The target is the DUF2188 domain-containing protein from Leifsonia.

Target sequence: MARLIYGKLVELTDQAVRYRFAENQDEQWDGTLVIPRADPEAWYVDGAEERSSSAAAIVAKARRAFDRTGEWPEGVAFQS

Starting antibody Fv, with heavy (HC) and light (LC) chains each numbered sequentially: VH: EVQLVESGGGLIQPGGSLRLSCAASGLSLSDKYMSWVRQAPGKGLEWVSVIRADGDTYYADSVKGRFTISRDNSKNTLYLQMNSLRAEDTAVYYCARDSGMDNSWGQGTLVTVSS VL: DIQMTQSPSSLSASVGDRVTITCQASQDIEDYVNWYQQKPGKAPKLLIYDASLLQTGVPSRFSGSGSGTDFTFTISSLQPEDIATYYCQQTWAPPLTFGQGTRLEIK

Backbone model:
């Protein structure tokens, strides 16, 4: 029912922002997502052809935080 | 470990000016979302100002035009310039990192505005 | 400006009681609410961020819920060290307004 998803910033470069993400508090990471800084809507999961709903939730929260504060957050969490 | 230490508080007469400083360690203030929050004696918390990572600034209506938030990246220090001080500005002033799970507060510095 | 209406303004409860504090936002702010604990003479301490997420090191008896305009903060079993004033804050947009605070006392 409720989903608890965590993201942790692992790389911030001029070209891209990378987050590890996981669906539980144990931080058993499910993957790494990549957000291109020049075109954030082109984000993707590293090594995957499809976007997962967990990664999408973290991207949405991270982009919202960036829009609100001007910085990419070190940690992101989402609960539906 | 992030530490924020405020200084520059004191007793000042109405109409006076004072500059508060917030020295940071364990965190670079460059491109960071940072706030000032105040608390009058015996009262609740009141947000005062924020500086965005890109340098844009926002102020509470009660201080707009009189207070200026800024930072000096070379000194890793956040400032609050307070001009035209009034009795109702009397408060403990906190420097805060208030960005989701990245949250740290200083211990505050007391500003007293009295004749 | 977004108003945060916090209630009650004060509350007295016994050790072991369930304590509930509420905040209502004047507009939809999704989950952008923080809850703070402040003990006399100290800076506020973040307990809950994004309405429901527990900050590192905060005891699990503290929780938060809500989305949109109505938010609830709960202490599941009150402890003597929980005597404090509690504040909600909206983090949706400046001015980043606080609720009026709730002073919690132990009987």
């Amino acid at each position: 029912m409720a989903r608890l998803i965590y993201g942790k910033l692992v790389e911030l470069t001029d070209q891209a922002v990378r987050y590890r993400f996981a669906e539980n508090q144990d931080e058993q990471w499910d993957g790494t997502l990549v957000i291109p800084r020049a075109d954030p809507e082109a984000w993707y999961v590293d090594g995957a052809e499809e976007r997962s709903s967990s990664a999408a939730a973290i991207v949405a929260k991270a982009r919202r935080a960036f829009d609100r504060t001007g910085e990419w957050p070190e940690g992101v969490a989402f609960q539906s | 470990e992030v530490q924020l230490v405020e200084s520059g508080g004191g007793l000042i007469q109405p109409g006076g000016s004072l500059r508060l400083s917030c020295a940071a360690s364990g965190l670079s203030l460059s491109d960071k979302y940072m706030s000032w929050v105040r608390q009058a004696p015996g009262k609740g918390l009141e947000w005062v100002s924020v500086i965005r990572a890109d340098g844009d600034t926002y102020y509470a209506d009660s201080v707009k035009g009189r207070f200026t938030i800024s930072r000096d990246n070379s000194k890793n220090t956040l400032y609050l310039q307070m001009n035209s001080l009034r009795a109702e500005d009397t408060a403990v002033y906190y420097c805060a990192r208030d960005s989701g799970m990245d949250n740290s507060w200083g211990q505050g510095t007391l500003v007293t505005v009295s004749s | 400006d977004i108003q945060m209406t916090q209630s009650p303004s004060s509350l007295s409860a016994s050790v072991g009681d369930r304590v509930t504090i509420t905040c209502q936002a004047s507009q939809d702010i999704e989950d952008y609410v923080n809850w703070y604990q402040q003990k006399p003479g100290k800076a506020p301490k973040l307990l809950i961020y994004d309405a429901s997420l527990l900050q590192t090191g905060v005891p699990s008896r503290f929780s938060g819920s809500g989305s949109g305009t109505d938010f609830t903060f709960t202490i599941s079993s009150l402890q003597p060290e929980d005597i404090a004033t509690y504040y909600c804050q909206q983090t949706w947009a400046p001015p980043l307004t606080f609720g009026q605070g709730t002073r919690l006392e132990i009987k």

All structures and binding outcomes here are computed from models of the complex, not measured.

## Variant 1: HC A53G

HC Ala53, in CDR-H2, makes a backbone hydrogen bond with target Thr69 and rests against target Gly70 and Glu71. The predicted effect of A53G on binding is favorable, and the mutation is carried forward.

Glycine keeps the hydrogen bond but gives up the packing. HC Lys32 now meets target Glu71, and HC Asp102 bonds to the backbone of target Glu74 and Gly75, while LC Asp31 loses its salt bridge to target Lys61. Removing the methyl group may let the heavy chain settle better against this loop.

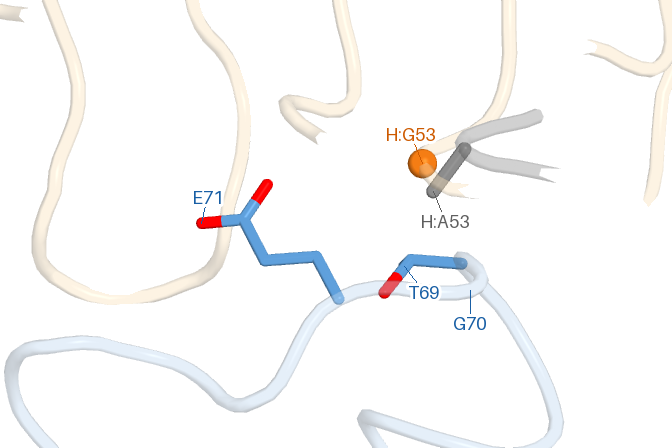
HC A53G beside target Thr69, Gly70 and Glu71, with the old side chain in gray, the new one in orange and target residues in blue. Each close-up shows one of several predicted models, with close polar atoms joined by dashes; the description keeps to bonds found in a majority of the models.

## Variant 2: LC T91Q

LC Thr91, in CDR-L3, hydrogen-bonds through its backbone to target Arg68. Were the binder to take on T91Q, the expected result would be essentially no change in binding, so threonine stays. Glutamine makes the same bond, which probably depends little on the side chain.

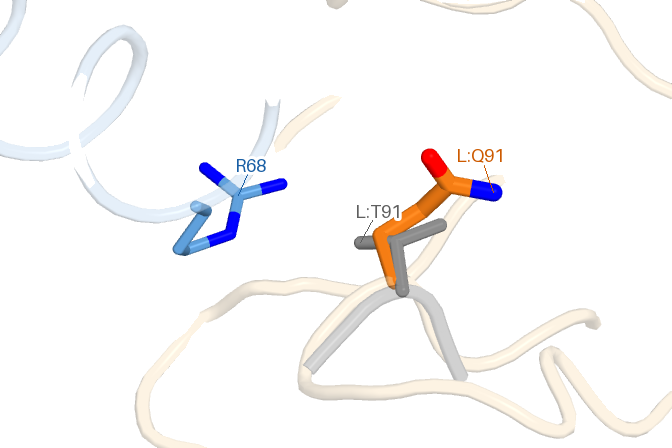
LC T91Q beside target Arg68.

## Variant 3: HC R97A

HC Arg97, in CDR-H3, forms a salt bridge with target Glu71. In the model, R97A renders the binder far less potent at binding the target.

Alanine makes no lasting contact, and HC Asp102 loses its bond to target Glu74. The arginine likely both balances the target's negative charge and helps position CDR-H3.

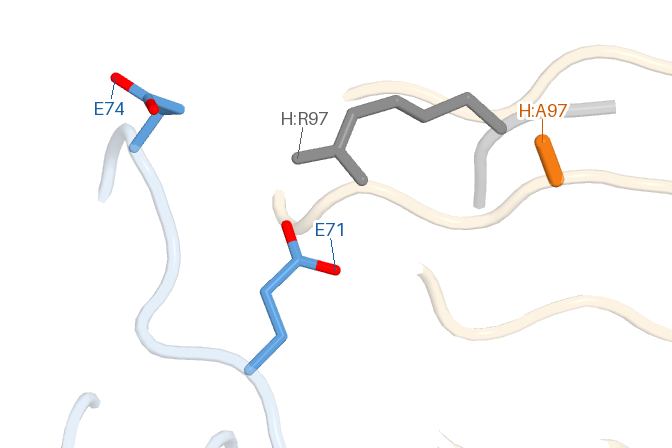
HC R97A with target Glu71 and Glu74.

## Variant 4: HC R52I, S99T, D102Y; LC T56A

HC Arg52 bonds to the backbone of target Asp67 and Arg68, and HC Asp102 to that of target Glu74 and Gly75. HC Ser99 grazes target Glu71 and Pro73, as LC Thr56 does target Gln25. All told, this variant is predicted to bind much more weakly than the best design so far.

It cannot be placed reliably on the target. Losing both backbone-binding side chains is a plausible cause, though no mutation is isolated.

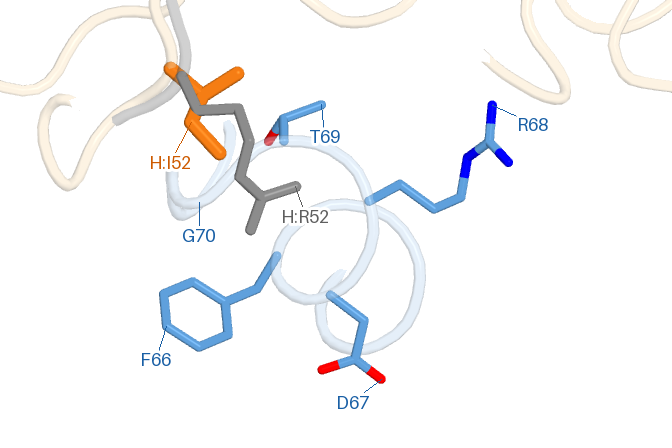
HC R52I, overlaid on the earlier design's pose, with target Phe66 through Gly70.

## Variant 5: LC Y49D

LC Tyr49 is a framework residue lying against target Ala77. Computed for Y49D: much weaker binding to the target.

Aspartate finds no stable partner. LC Asp31 regains target Lys61, but HC Lys32 leaves target Glu71 and HC Asp102 loses its bonds to the target backbone. A short, charged group probably suits this nonpolar spot much less than a ring does.

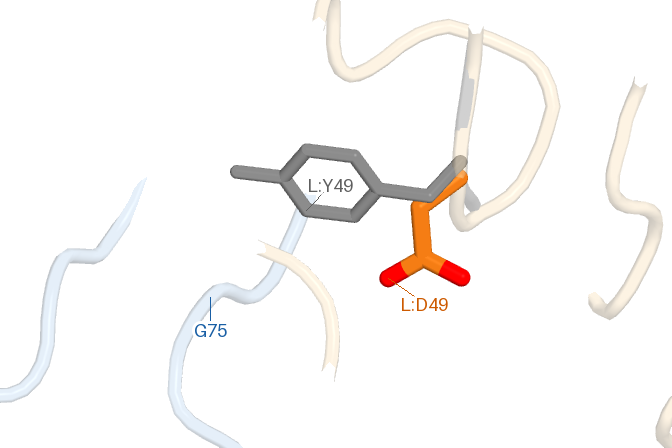
LC Y49D near target Gly75, with the old binder overlaid on the new pose.

## Variant 6: HC R52N; LC Y32E, D50N, S52D

HC Arg52 holds the backbone of target Asp67 and Arg68, and LC Tyr32 leans on that same Arg68. LC Asp50 pairs with target Lys61, and LC Ser52 brushes target Gln79. The predicted affinity of this variant, set against the best design so far, comes out far behind.

LC Glu32 forms salt bridges with target Lys61 and Arg68, and LC Asp52 bonds to target Gln79. However, HC Asn52 retains only packing against target Thr69, and LC Asn50 has no salt bridge. The new polar contacts apparently cannot replace the old ones.

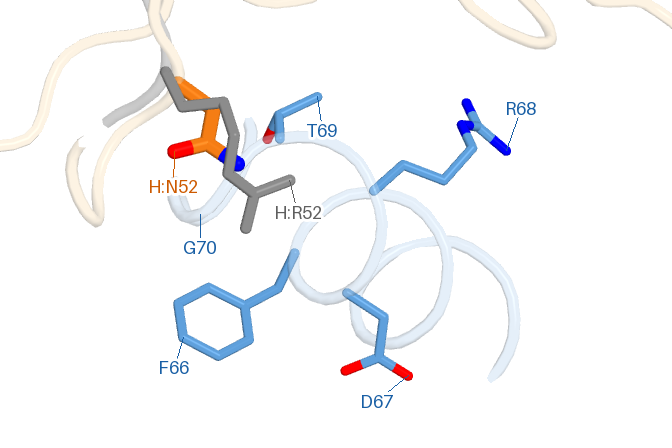
HC R52N with target Phe66 through Gly70.

## Variant 7: HC Y33D, R52L, D102S; LC T56A

HC Tyr33, in CDR-H1, sits against target Thr69 and bonds through its backbone to target Glu71. HC Arg52 and Asp102 grip the target backbone, while LC Thr56 skims target Gln25. The modelled effect of these mutations on binding is strongly detrimental.

No dependable pose emerges. Both backbone-binding side chains are again removed, and an added acid near target Glu71 may compound the loss.

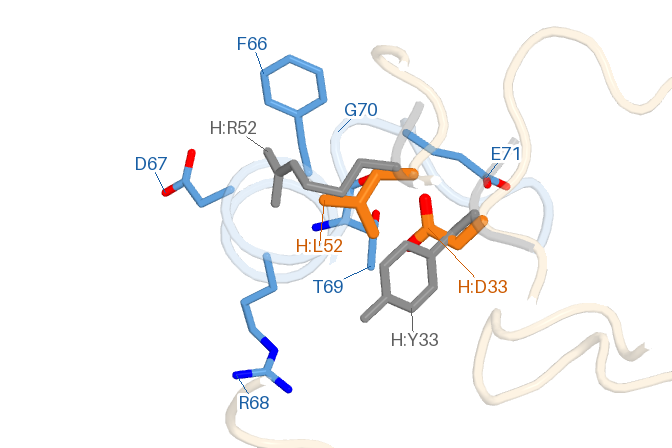
HC R52L and Y33D, overlaid on the earlier design's pose, with target Phe66 through Glu71.

## Variant 8: HC D102F

HC Asp102, in CDR-H3, lies against target Glu74 and bonds to the backbone there and at target Gly75. Were the binder to take on D102F, the predicted result would be a large loss of binding.

This mutation alone leaves the binder's placement uncertain. A small carboxylate can accept hydrogen bonds from backbone amides, whereas a phenyl ring cannot and may also crowd the loop.

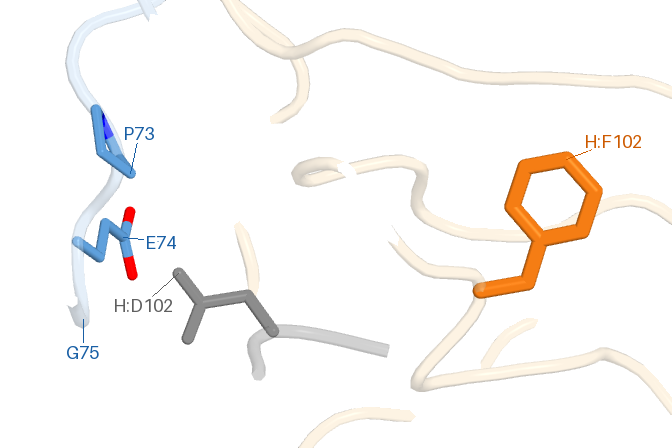
HC D102F, overlaid on the earlier design's pose, with target Pro73, Glu74 and Gly75.

## Variant 9: HC Y33M, D102Y; LC Y32D, W92Y

HC Tyr33 contacts target Thr69 and Glu71, HC Asp102 holds target Glu74 and Gly75, and LC Tyr32 and Trp92 both meet target Arg68. In the model, these mutations render the binder far less potent at binding the target.

HC Met33 preserves the old contacts, LC Asp32 forms salt bridges with target Arg64 and Arg68, and LC Tyr92 only grazes the latter. HC Tyr102 disengages, and HC Met101 comes away from target Gly75 and Val76. Given variant 8, the ring at HC position 102 is a likely contributor.

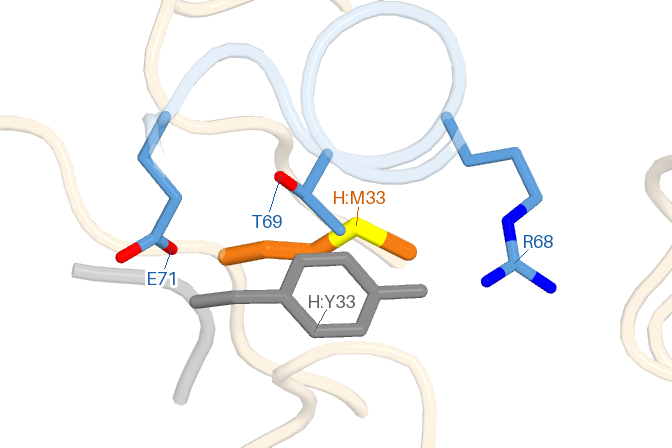
HC Y33M with target Arg68, Thr69 and Glu71.

## Variant 10: HC L27R, D31K; LC D50Q, T56N

HC Leu27 has no regular contact, HC Asp31 skims target Gly70 and Glu71, and LC Thr56 brushes target Gln25. LC Asp50 pairs with target Lys61. All told, this variant is expected to bind more weakly.

HC Arg27 gains a salt bridge to target Glu74, while HC Lys31 and LC Asn56 add little. LC Gln50 trades the Lys61 pairing for a bond to the backbone of target Ala77, and HC Asp102 loses its bond to target Glu74. These losses may outweigh the new charge pairing.

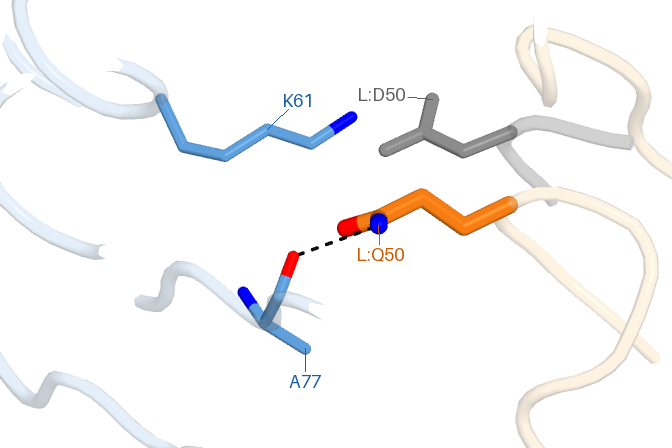
LC D50Q with target Lys61 and Ala77.

## Variant 11: LC E30G, L53I, T91G, W92G

LC Glu30 pairs with target Arg64, LC Leu53 covers target Ala77 and Gln79, and the backbones of LC Thr91 and Trp92 bond to target Arg68. Computed for these mutations: roughly unaltered binding, so none is carried forward.

LC Ile53 and Gly91 keep the old contacts, whereas LC Gly30 and Gly92 largely lose theirs. LC Asp31 and Asp50 pick up target Arg64, perhaps compensating. The side chains replaced by glycine appear dispensable in this combination.

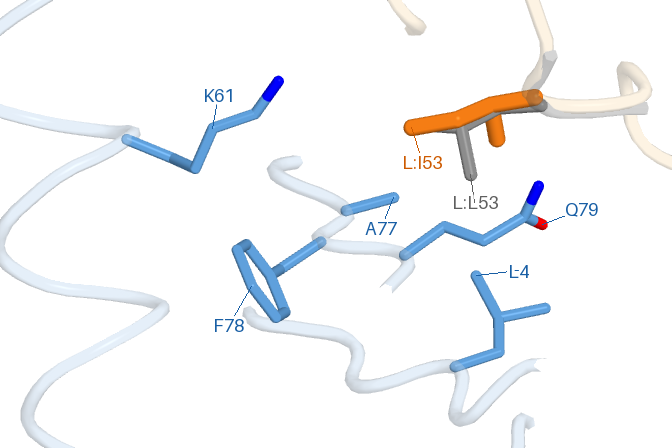
LC L53I with target Leu4, Lys61 and Ala77 through Gln79.

## Variant 12: HC R52Y, S99R; LC Y32Q, Y49W

HC Arg52 binds the backbone of target Asp67 and Arg68, and HC Ser99 lightly contacts target Glu71 and Pro73. LC Tyr32 and Tyr49 rest on target Arg68 and Ala77, respectively. The computed affinity of this variant, set against the best design so far, comes out far behind.

The pose is too uncertain to read contacts from. Losing the arginine's bonds and adding bulk at HC position 99 and LC position 49 could each contribute.

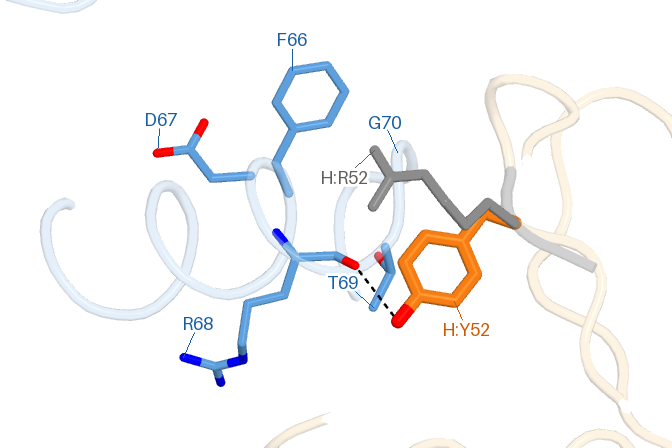
HC R52Y, overlaid on the earlier design's pose, with target Phe66 through Gly70.

## Variant 13: LC Y32E, Y49F, D50N, S52Q

LC Tyr32 and Tyr49 lie against target Arg68 and Ala77, LC Asp50 pairs with target Lys61, and LC Ser52 just reaches target Gln79. The predicted effect of these mutations on binding is detrimental.

LC Glu32 forms a salt bridge with target Arg68, and LC Gln52 bonds to target Gln79. LC Phe49 and Asn50 make little contact, however, and HC Asp102 loses its hydrogen bonds to the target. As in variants 6 and 10, removing the charge at LC position 50 is a suspect.

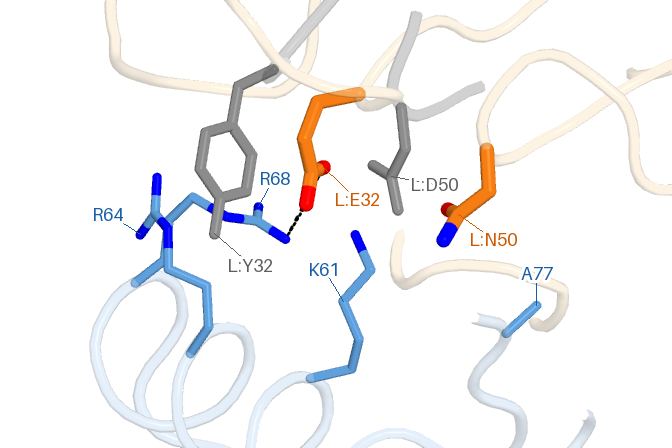
LC Y32E and D50N with target Lys61, Arg64, Arg68 and Ala77.

## Variant 14: HC Y33R

HC Tyr33 presses against target Thr69 and bonds through its backbone to target Glu71. Were the binder to take on Y33R, the expected result would be a large loss of binding.

Arginine keeps both contacts, so they do not explain the result. Elsewhere, HC Asp102 releases the target backbone and LC Tyr49 leaves target Ala77, suggesting that the ring at HC position 33 helps seat the wider interface.

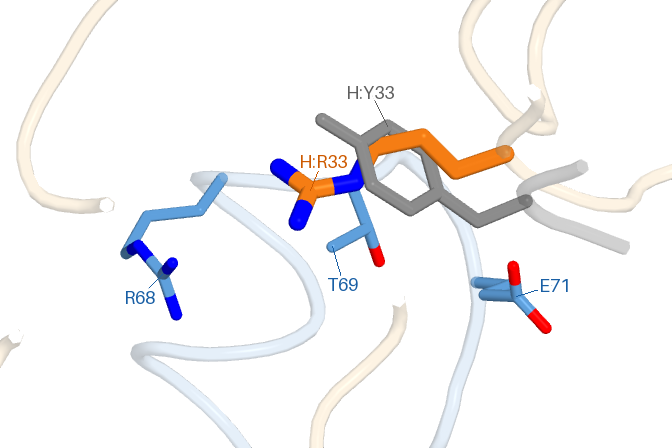
HC Y33R with target Arg68, Thr69 and Glu71.

## Variant 15: HC R52G; LC Y32F, L53F, A93I

HC Arg52 bonds to target Asp67 and Arg68. LC Tyr32 and, faintly, LC Ala93 also touch target Arg68, while LC Leu53 covers target Ala77 and Gln79. These mutations are predicted to render the binder far less potent at binding the target.

The model finds no convincing placement. Every variant replacing HC Arg52 fares much worse, which suggests that its bonds to the end of the target helix matter, although it is never mutated alone.

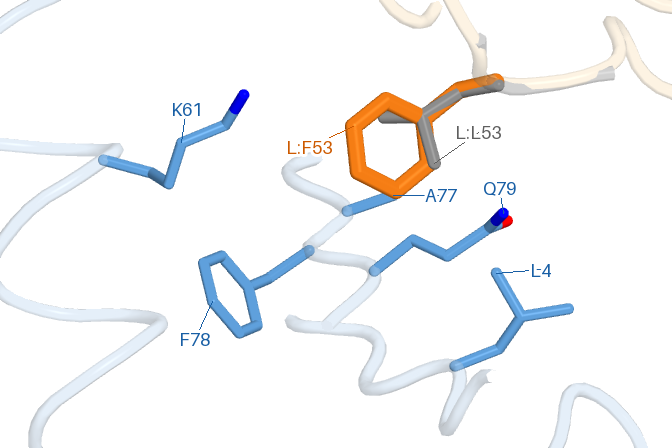
LC L53F, overlaid on the earlier design's pose, with target Leu4, Lys61 and Ala77 through Gln79.

## Variant 16: LC D50F

LC Asp50, in CDR-L2, forms a salt bridge with Lys61 on the target helix. All told, the D50F variant is predicted to bind much more weakly.

Phenylalanine lies against target Lys61 and Val76, and LC Asp31 takes over the salt bridge. Meanwhile, HC Met101 loses target Val76, HC Lys32 loses target Glu71, and HC Asp102 loses its bond to target Glu74. The site seems to prefer a small acid, and a nearby one is apparently no substitute.

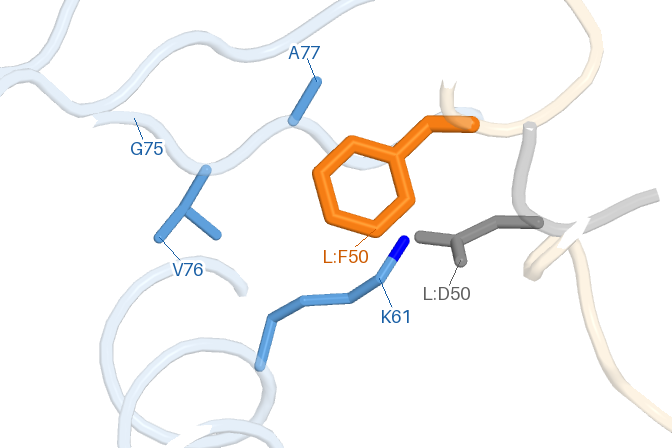
LC D50F with target Lys61 and Gly75 through Ala77.

## Variant 17: LC W92Y

LC Trp92, in CDR-L3, bonds through its backbone to target Arg68. Computed for W92Y: tighter binding to the target, making this the best design so far.

Tyrosine only grazes target Arg68, and HC Met101 takes over from LC Tyr49 against target Ala77. These contacts do not clearly explain the gain, though the smaller ring may ease the fit. In variant 9, the accompanying mutations probably mask any benefit.

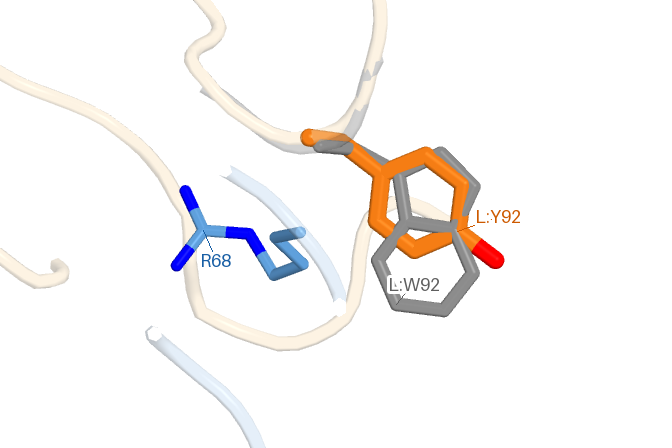
LC W92Y beside target Arg68.

## Variant 18: HC S99N; LC Y49F, L53I, T91Q

In the best design so far, HC Ser99 hydrogen-bonds to target Glu71. LC Tyr49 skims target Ala77, LC Leu53 covers target Ala77 and Gln79, and LC Thr91 bonds to target Arg68. The predicted affinity of this variant, set against that design, comes out ahead, and all four mutations are kept.

HC Asn99 bonds to and nestles against both target Thr69 and Glu71. LC Phe49 rests on target Ala77, LC Ile53 adds target Phe78, and LC Gln91 keeps the backbone bond. LC Ser52 and Thr56 gain bonds to target Gln79 and Gln25, respectively. Asparagine's amide, both donor and acceptor, may suit the polar loop while the nonpolar pair fits the strand, but no single mutation can be credited.

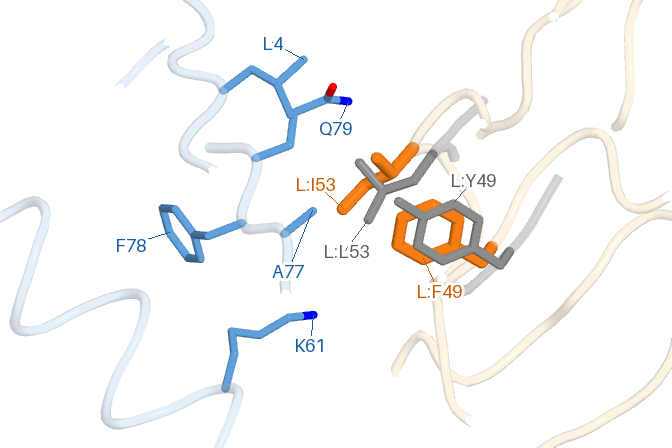
LC L53I and Y49F with target Leu4, Lys61 and Ala77 through Gln79.

## Final design

Variant 18 is the best overall, with predicted binding far better than the starting design's. It carries HC A53G and S99N with LC Y49F, L53I, T91Q and W92Y.

Final sequence: VH: EVQLVESGGGLIQPGGSLRLSCAASGLSLSDKYMSWVRQAPGKGLEWVSVIRGDGDTYYADSVKGRFTISRDNSKNTLYLQMNSLRAEDTAVYYCARDNGMDNSWGQGTLVTVSS VL: DIQMTQSPSSLSASVGDRVTITCQASQDIEDYVNWYQQKPGKAPKLLIFDASILQTGVPSRFSGSGSGTDFTFTISSLQPEDIATYYCQQQYAPPLTFGQGTRLEIK

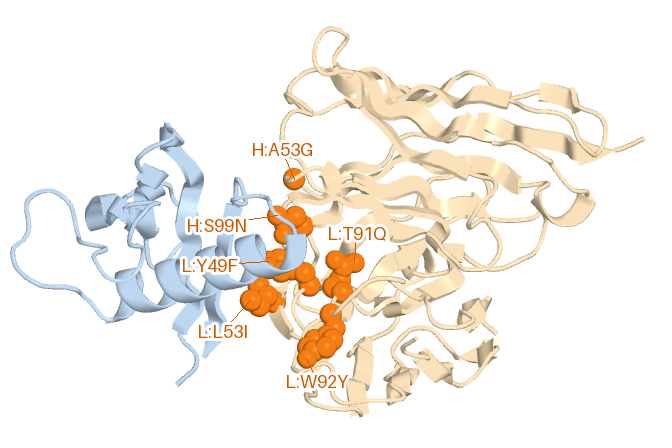
The final complex, with the target in pale blue, the binder in pale orange and side chains that differ from the start as orange spheres.

## What this target wants

The predictions favor a heavy chain that grips the helix end and loop from target Asp67 to Gly75. Single mutations support HC Arg97 for its salt bridge to target Glu71, HC Asp102 as a small acceptor for the target backbone, and the ring of HC Tyr33 beside target Thr69. Combined mutations point to HC Arg52 as a hydrogen-bond donor. Glycine is preferred to alanine at HC position 53, and asparagine fits at HC position 99.

On the light chain, they favor an acid at position 50 facing target Lys61, and tyrosine over tryptophan at 92. Phenylalanine or tyrosine at 49 and a branched nonpolar residue at 53 suit the target strand from Ala77 to Gln79. LC position 91 binds through its backbone and tolerates varied side chains.

The predictions argue against rings at HC position 102 or LC position 50, an acid at LC position 49, and charge at HC position 33. They also discourage trading the central hydrogen bonds for extra salt bridges, since several variants gain charge pairs and still lose predicted affinity.